The target was 2,3,4,5-tetrahydropyridine-2-carboxylate N-succinyltransferase from Pseudomonadota, an enzyme of bacterial lysine biosynthesis. The site combined largely hydrophobic strands, their neighboring loops and a helical stretch near the C-terminus.

Target sequence: MGIGGVLEPLQANPTIIEDNCFIGARSEVVEGVIVEENSVISMGVYIGQSTKIYNRETGEVTYGRIPAGSVVVSGSLPSACGKYSLYCAVIVKRVDAKTRAKTGINELLRNAE

The binder was a 123-residue nanobody (VHH) that started as: EVQLVESGGGLVQPGRSLTLSCAASGFTSGLIISGWYRQAPGKQRELVAAILMILTSYADSVKGRFTISRDNAKNSIYLQMNSLRPEDTALYYCAIHIIVVLLLGRLKKRGYWGQGTQVTVSS

Predicted structure:
Amino acid sequence: MGIGGVLEPLQANPTIIEDNCFIGARSEVVEGVIVEENSVISMGVYIGQSTKIYNRETGEVTYGRIPAGSVVVSGSLPSACGKYSLYCAVIVKRVDAKTRAKTGINELLRNAE
Amino acid sequence: EVQLVESGGGLVQPGRSLTLSCAASGFTSGLIISGWYRQAPGKQRELVAAILMILTSYADSVKGRFTISRDNAKNSIYLQMNSLRPEDTALYYCAIHIIVVLLLGRLKKRGYWGQGTQVTVSS
């Protein structure tokens, strides 16, 4: 580990998964991605630094960070030309730590088509 | 096709406990919300408890007494009912809602229901 009295590891882009997160089976969070506390990543979700993260409630596309309390699934967005769809991670709901899961689950049940 | 089979209902005295089980088969993928509902005579069906991965939700009337859980290996959903009261008497239904995320984050929901298991709490 150390070289010539220096004991600092070389670290480029760590993956950070904060407290109380759940990462579903067959999901991958790639180096450099941050998953903030109390987030839930469903099964089969891939999140790399170039993966679009689409927030269905706000319409925003972001990269590299899953905000606190996010329920995340895989999804897709149309390409610019509209002829095909591109993979993305979708924040379907954010759950406030103080209100917990009750409001989020009930809203998903109510607001799904 | 999805099939849900409830079990574990029965007649119990107030203050006792009961565990309901729901065996699910035939479903595959999606965001899955599993739940227990109940319907007492003359009343509308109400949500008792729901689970989404590690997230849970309970009706106020059962909070602290009932616990929902899921066993993915057995594809089963459970409702542990403690400190049962006469007002918990109802037909209890297991339900699964499969939520599919469409283009632009639109959600489509499909619900599946069991036939119900009777819980009667009386002296």

Numbering runs sequentially along each chain and follows no antibody scheme. All structures and outcomes here were predicted by computation, and none was checked by experiment. Each round made replacements in the parent, the best binder design up to that point.

## Round 1: M53->P + G105->L

Binder M53 in CDR2 lay against target F22, V40 and S42, while binder G105 in CDR3 made a backbone hydrogen bond to target R56. With M53->P + G105->L, binding was expected to fall far below that of the parent, which was kept.

The variant could not be placed reliably on the target, so contacts offered no explanation. Proline restricts the backbone and leucine adds bulk, but this pairing could not separate their effects.

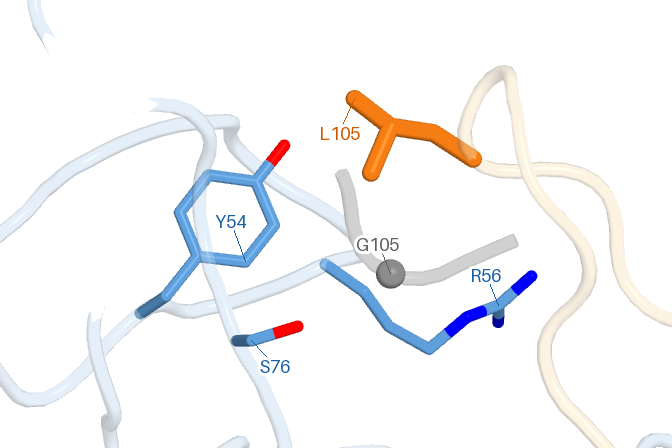
G105->L with the variant laid onto the parent's pose, showing the old residue in gray, the new side chain in orange and target Y54, R56 and S76 in blue. Only one of the repeated predictions is pictured each time, with dashes for its possible hydrogen bonds; the text counts only contacts that most of the models share.

## Round 2: G105->W

G105->W put the largest side chain on the binder glycine whose backbone bonded to target R56. The computed outcome against the parent was negative for binding, and the replacement was dropped.

No dependable pose emerged. The rigid indole may have been too large for the space beside target Y54 and L77.

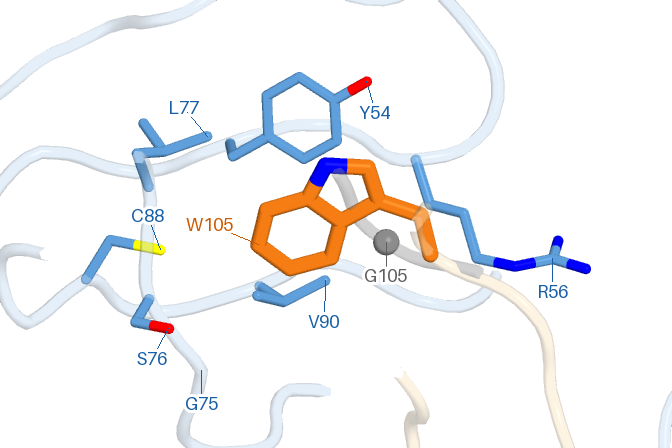
G105->W near target Y54, R56, L77 and V90.

## Round 3: L104->F + L107->V

In CDR3, binder L104 touched target P78 and made a backbone hydrogen bond to target Y54. Binder L107 rested on target R56 and A112 and paired its backbone with that of target E113. L104->F + L107->V appeared detrimental to predicted binding, so the parent stood.

The variant's placement was uncertain. Both positions stayed hydrophobic, which suggested that shape mattered at one or both.

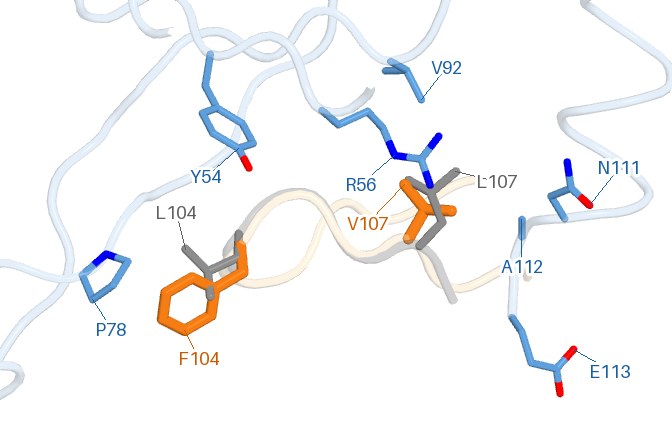
L104->F + L107->V with target Y54, R56, P78, A112 and E113.

## Round 4: I33->R

Binder I33 in CDR1 sat against I105, L108 and L109 of the target helix. Once I33->R was included, binding was expected to decrease sharply relative to the parent, and the variant was set aside.

There was no trustworthy pose to inspect. Arginine probably brought a charge onto an aliphatic surface that could not compensate for the water it would have to shed.

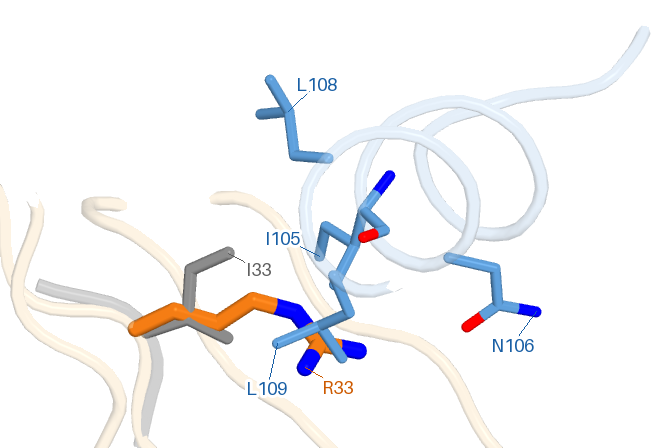
I33->R laid onto the parent's pose, beside target I105, N106, L108 and L109.

## Round 5: L31->I + L107->G

Binder L31 in CDR1 covered V71 and V73 on a target strand, and binder L107 met target R56, A112 and E113. Computed against the parent, L31->I + L107->G came out strongly negative for binding. Neither replacement was kept.

The complex was too uncertain to show new contacts. Removing a whole side chain was chemically more drastic than moving a branch, but this round alone could not assign the loss.

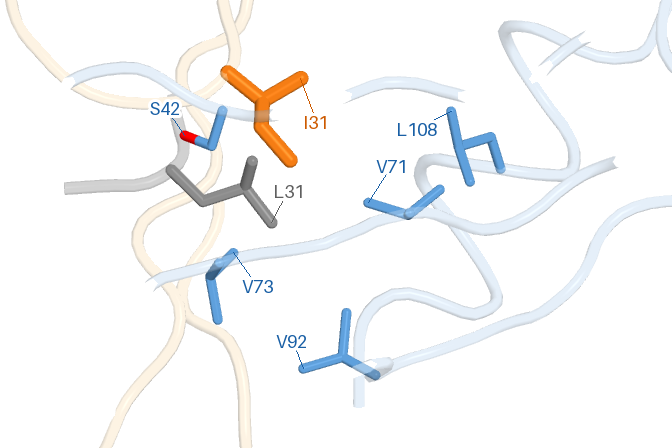
L31->I among target S42, V71, V73 and L108.

## Round 6: L31->K

L31->K replaced the binder leucine on target V71 and V73 with a flexible, positively charged residue. It appeared highly detrimental to modelled binding, leaving the parent unchanged.

The prediction gave no firm placement. A likely cause was the cost of burying an ammonium group against valines.

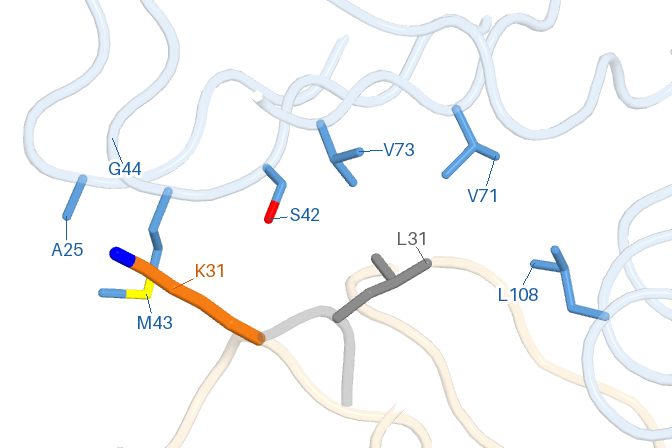
L31->K laid onto the parent's pose, near target S42, M43, V71 and V73.

## Round 7: M53->A

M53->A shortened the CDR2 side chain that contacted target F22, V40 and S42. Binding was expected to increase relative to the parent, and this variant became the new parent.

Binder A53 still touched target F22 and V40 but no longer reached S42. Elsewhere, binder L52 gained target V40, binder I54 gained target N20 and binder L107 gained target V92, while binder S57 lost target I105. Methionine may have crowded this spot, with a methyl group letting the neighboring residues settle closer.

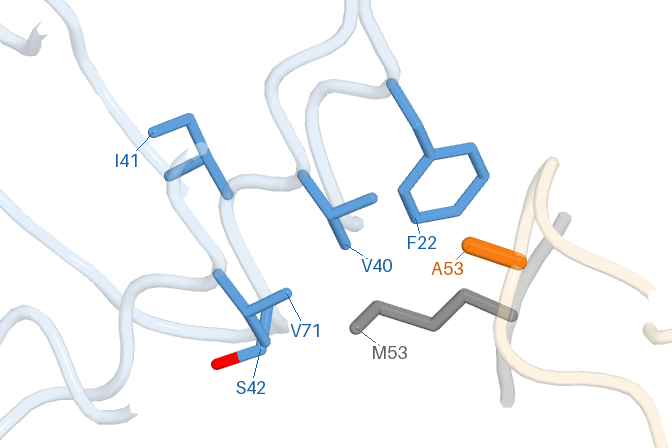
M53->A facing target F22, V40 and S42.

## Round 8: L107->G

Binder L107 now contacted target R56, V92 and A112, alongside its backbone bond to target E113. For L107->G alone, the computed outcome was strongly negative for binding, and the parent was retained.

No reliable pose was obtained. Glycine presumably both removed the packing and loosened the backbone that paired with target E113. Loss of this leucine could therefore have been enough to explain round 5.

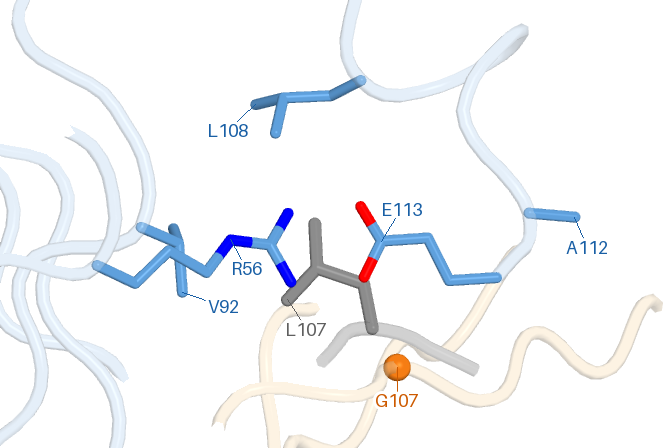
L107->G beside target R56, V92, A112 and E113.

## Round 9: L31->V

L31->V trimmed one carbon from the binder side chain on target V71 and V73. It appeared about neutral for predicted binding, and the parent kept its leucine.

Binder V31 reached the same target valines. Set beside the lysine result, this suggested that nonpolar character mattered more here than exact length.

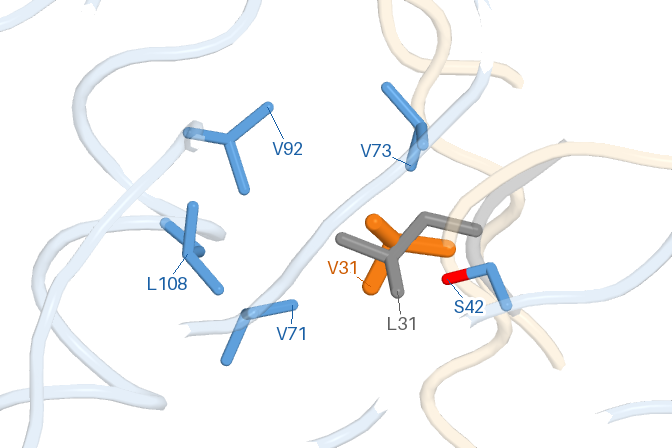
L31->V with target S42, V71, V73 and L108.

## Round 10: L31->T + K109->V

Binder L31 lay on target V71 and V73. Binder K109 in CDR3 leaned on target L109 and A112, hydrogen-bonded to the backbone of target L109 and paired its own backbone with that of target E113. With L31->T + K109->V, binding was expected to drop steeply, and the pair was discarded.

The bound arrangement was left in doubt. Threonine brought a hydroxyl to a nonpolar patch, while valine lacked lysine's reach and side-chain hydrogen bonding. Either could have contributed.

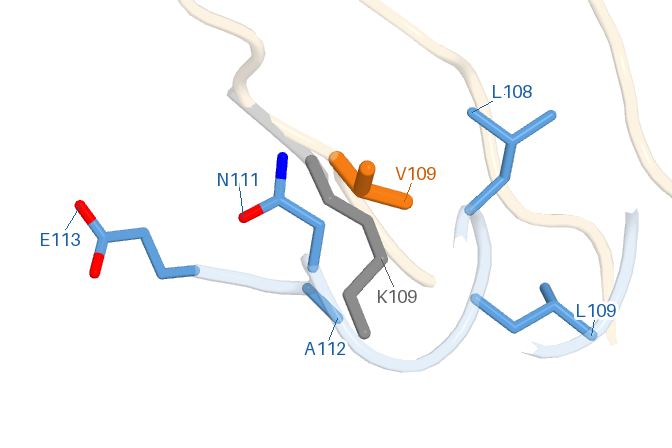
K109->V near target L109, A112 and E113.

## Round 11: G105->L

G105->L was now made alone, at the binder glycine that offered only a backbone hydrogen bond to target R56. The computed outcome against the parent was positive for binding, and the replacement was carried forward.

Binder L105 kept that bond and added packing against target Y54 and L77. Binder F27 gained contact with target M43, and binder G30 formed a backbone hydrogen bond with the same residue. Binder V101 reached target G75, while binder L104 left target P78.

Leucine seemed to fill a hydrophobic space that tryptophan had not suited. This pointed to M53->P as the likelier problem in round 1, although the parents differed.

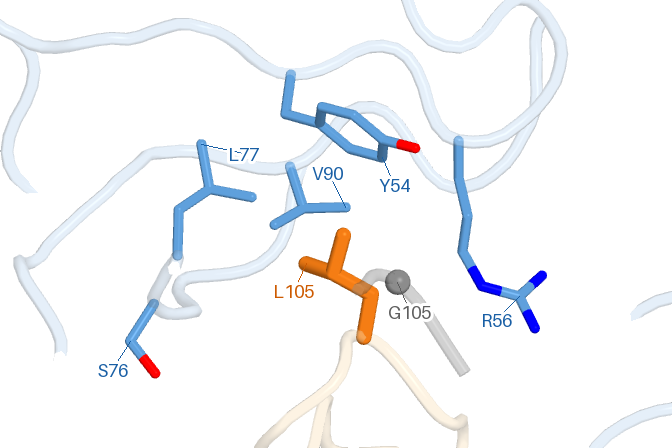
G105->L with target Y54, R56 and L77.

## Round 12: I54->F + L104->G

In this parent, binder I54 in CDR2 touched target N20, N38 and V40, and binder L104 had no persistent target contact. I54->F + L104->G appeared beneficial to predicted binding, and both replacements entered the parent.

Binder F54 retained those neighbors and added target C21, F22 and S39, while binder G104 made no stable contact. The broad ring plausibly covered the target loops better, though a contribution from the more flexible CDR3 could not be excluded.

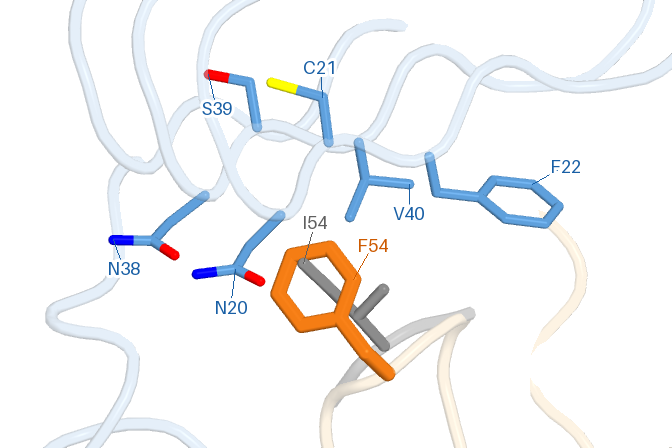
I54->F against target N20, C21, F22, N38, S39 and V40.

## Round 13: G30->Q + L105->I

Binder G30 in CDR1 shared a backbone hydrogen bond with target M43. Binder L105 rested on target Y54 and L77 and bonded through its backbone to target R56. Once G30->Q + L105->I was applied, binding was expected to decrease greatly, so the parent stayed.

No convincing pose was found. The CDR1 bond may have needed a conformation that favors glycine, or isoleucine's branch next to the backbone may have fitted poorly. The two causes were not separated.

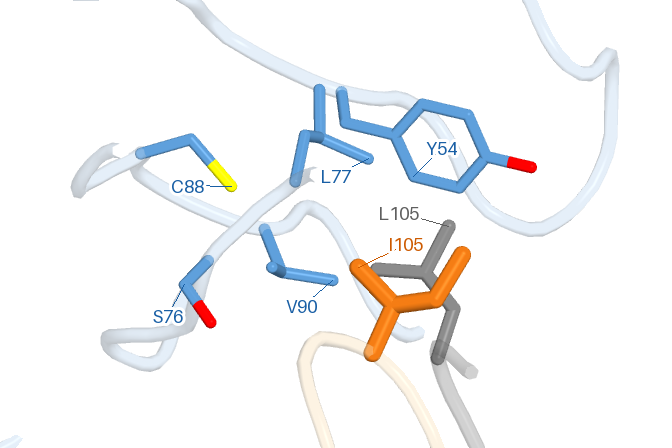
L105->I near target Y54, S76, L77 and V90.

## Round 14: S34->M + L103->P

Binder S34 in CDR1 had no lasting target contact, and binder L103 in CDR3 only grazed target S76 and S85. Computed against the parent, S34->M + L103->P was positive for binding, and both were adopted.

Binder M34 likewise lacked a steady partner, and binder P103 just brushed target S76. Binder T28 gained target R26, while binder I33 lost target L108. Direct contacts did not explain the gain, which may have come from altered loop shape or stiffness.

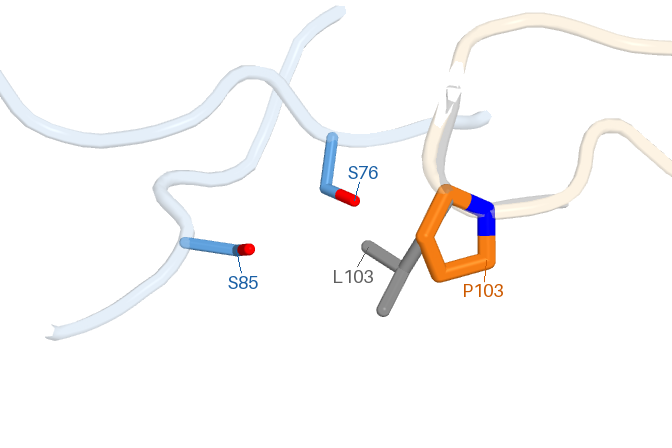
L103->P beside target S76 and S85.

## Round 15: A50->I + L107->W

Binder A50 in CDR2 made marginal contact with target I105, and binder L107 held its place on target R56, V92, A112 and E113. A50->I + L107->W appeared severely detrimental to modelled binding and was not kept.

Binder I50 now pressed on target I105. Binder W107 kept the leucine's contacts and added target L108 and N111, including a hydrogen bond to the latter's backbone. However, binder I32 lost target M43, and binder F54 lost target N38 and V40. Extra bulk at either position may have shifted the binder, adding local contacts at the expense of the overall fit.

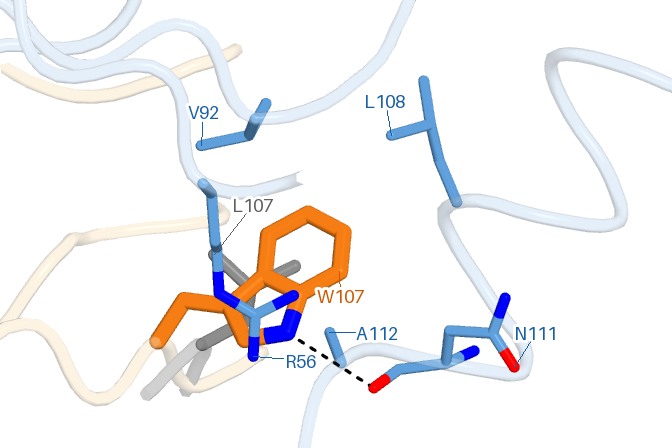
L107->W among target R56, V92, L108, N111 and A112.

## Round 16: A53->M

A53->M restored the original methionine where binder A53 touched target F22 and V40. Binding was expected to decrease markedly relative to the parent, and alanine was retained.

Binder M53 touched the same target residues, but neighboring F54 lost target F22. As in round 7, a small side chain here seemed to leave room for the rest of CDR2 to pack.

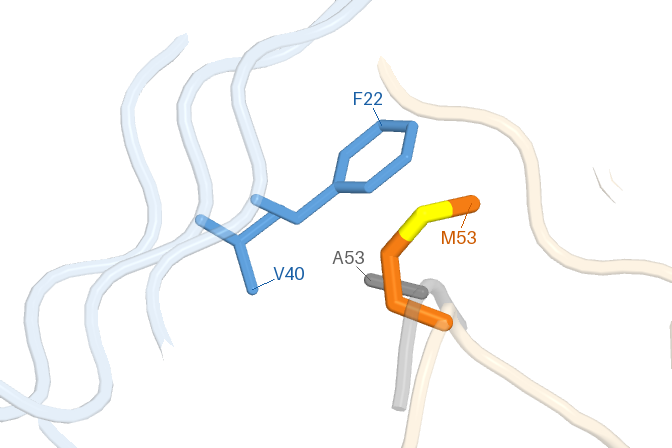
A53->M next to target F22 and V40.

## The resulting design

The best design was the parent established in round 14, carrying S34->M + M53->A + I54->F + L103->P + L104->G + G105->L. It was predicted to bind far better than the starting design, with a confidently modelled interface.

Final sequence: EVQLVESGGGLVQPGRSLTLSCAASGFTSGLIIMGWYRQAPGKQRELVAAILAFLTSYADSVKGRFTISRDNAKNSIYLQMNSLRPEDTALYYCAIHIIVVLPGLRLKKRGYWGQGTQVTVSS

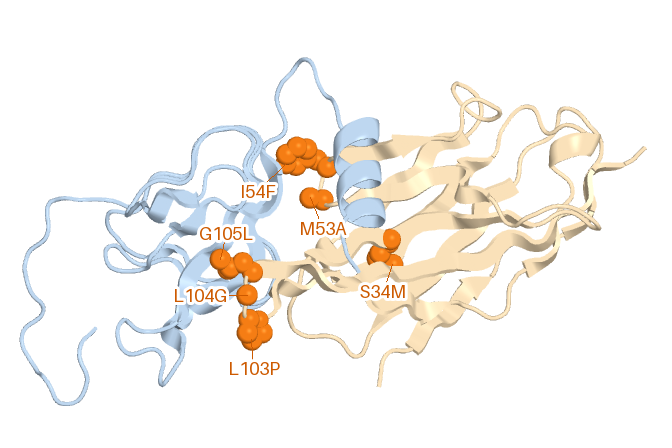
The whole final complex, with the target in pale blue, the binder in pale orange and side chains that differ from the start as orange spheres.

## What the predictions favored

The predictions favored hydrophobic side chains of fitted size on all three binder loops. In CDR1, this meant leucine or valine at binder position 31 over target V71 and V73, and binder I33 against the target helix. In CDR2, it meant a small residue at binder position 53, beside an aromatic F54 spread over the target loops around F22 and V40, although F54 was only introduced in a pair. In CDR3, it meant binder L105 on target Y54 and L77, and binder L107 on target R56, V92 and A112.

Polar contacts framed this packing in the final model. Binder G30, L105 and L107 made backbone hydrogen bonds to target M43, R56 and E113, respectively, and binder K109 bonded to the backbone of target L109. Salt bridges from binder D60 to target K102 and from binder R106 to target E113 were present but never varied. Binder positions 103 and 104 did not need large side chains.

The clearest things to avoid in the binder were positive charge at 31 or 33, methionine at 53, tryptophan at 105 and glycine at 107. Proline at 53, glutamine at 30, isoleucine at 105, valine at 109 and added bulk at 50 or 107 were among the replacements disfavored only in pairs. Overall, the predictions favored filling open hydrophobic space while leaving the other loops seated on the target.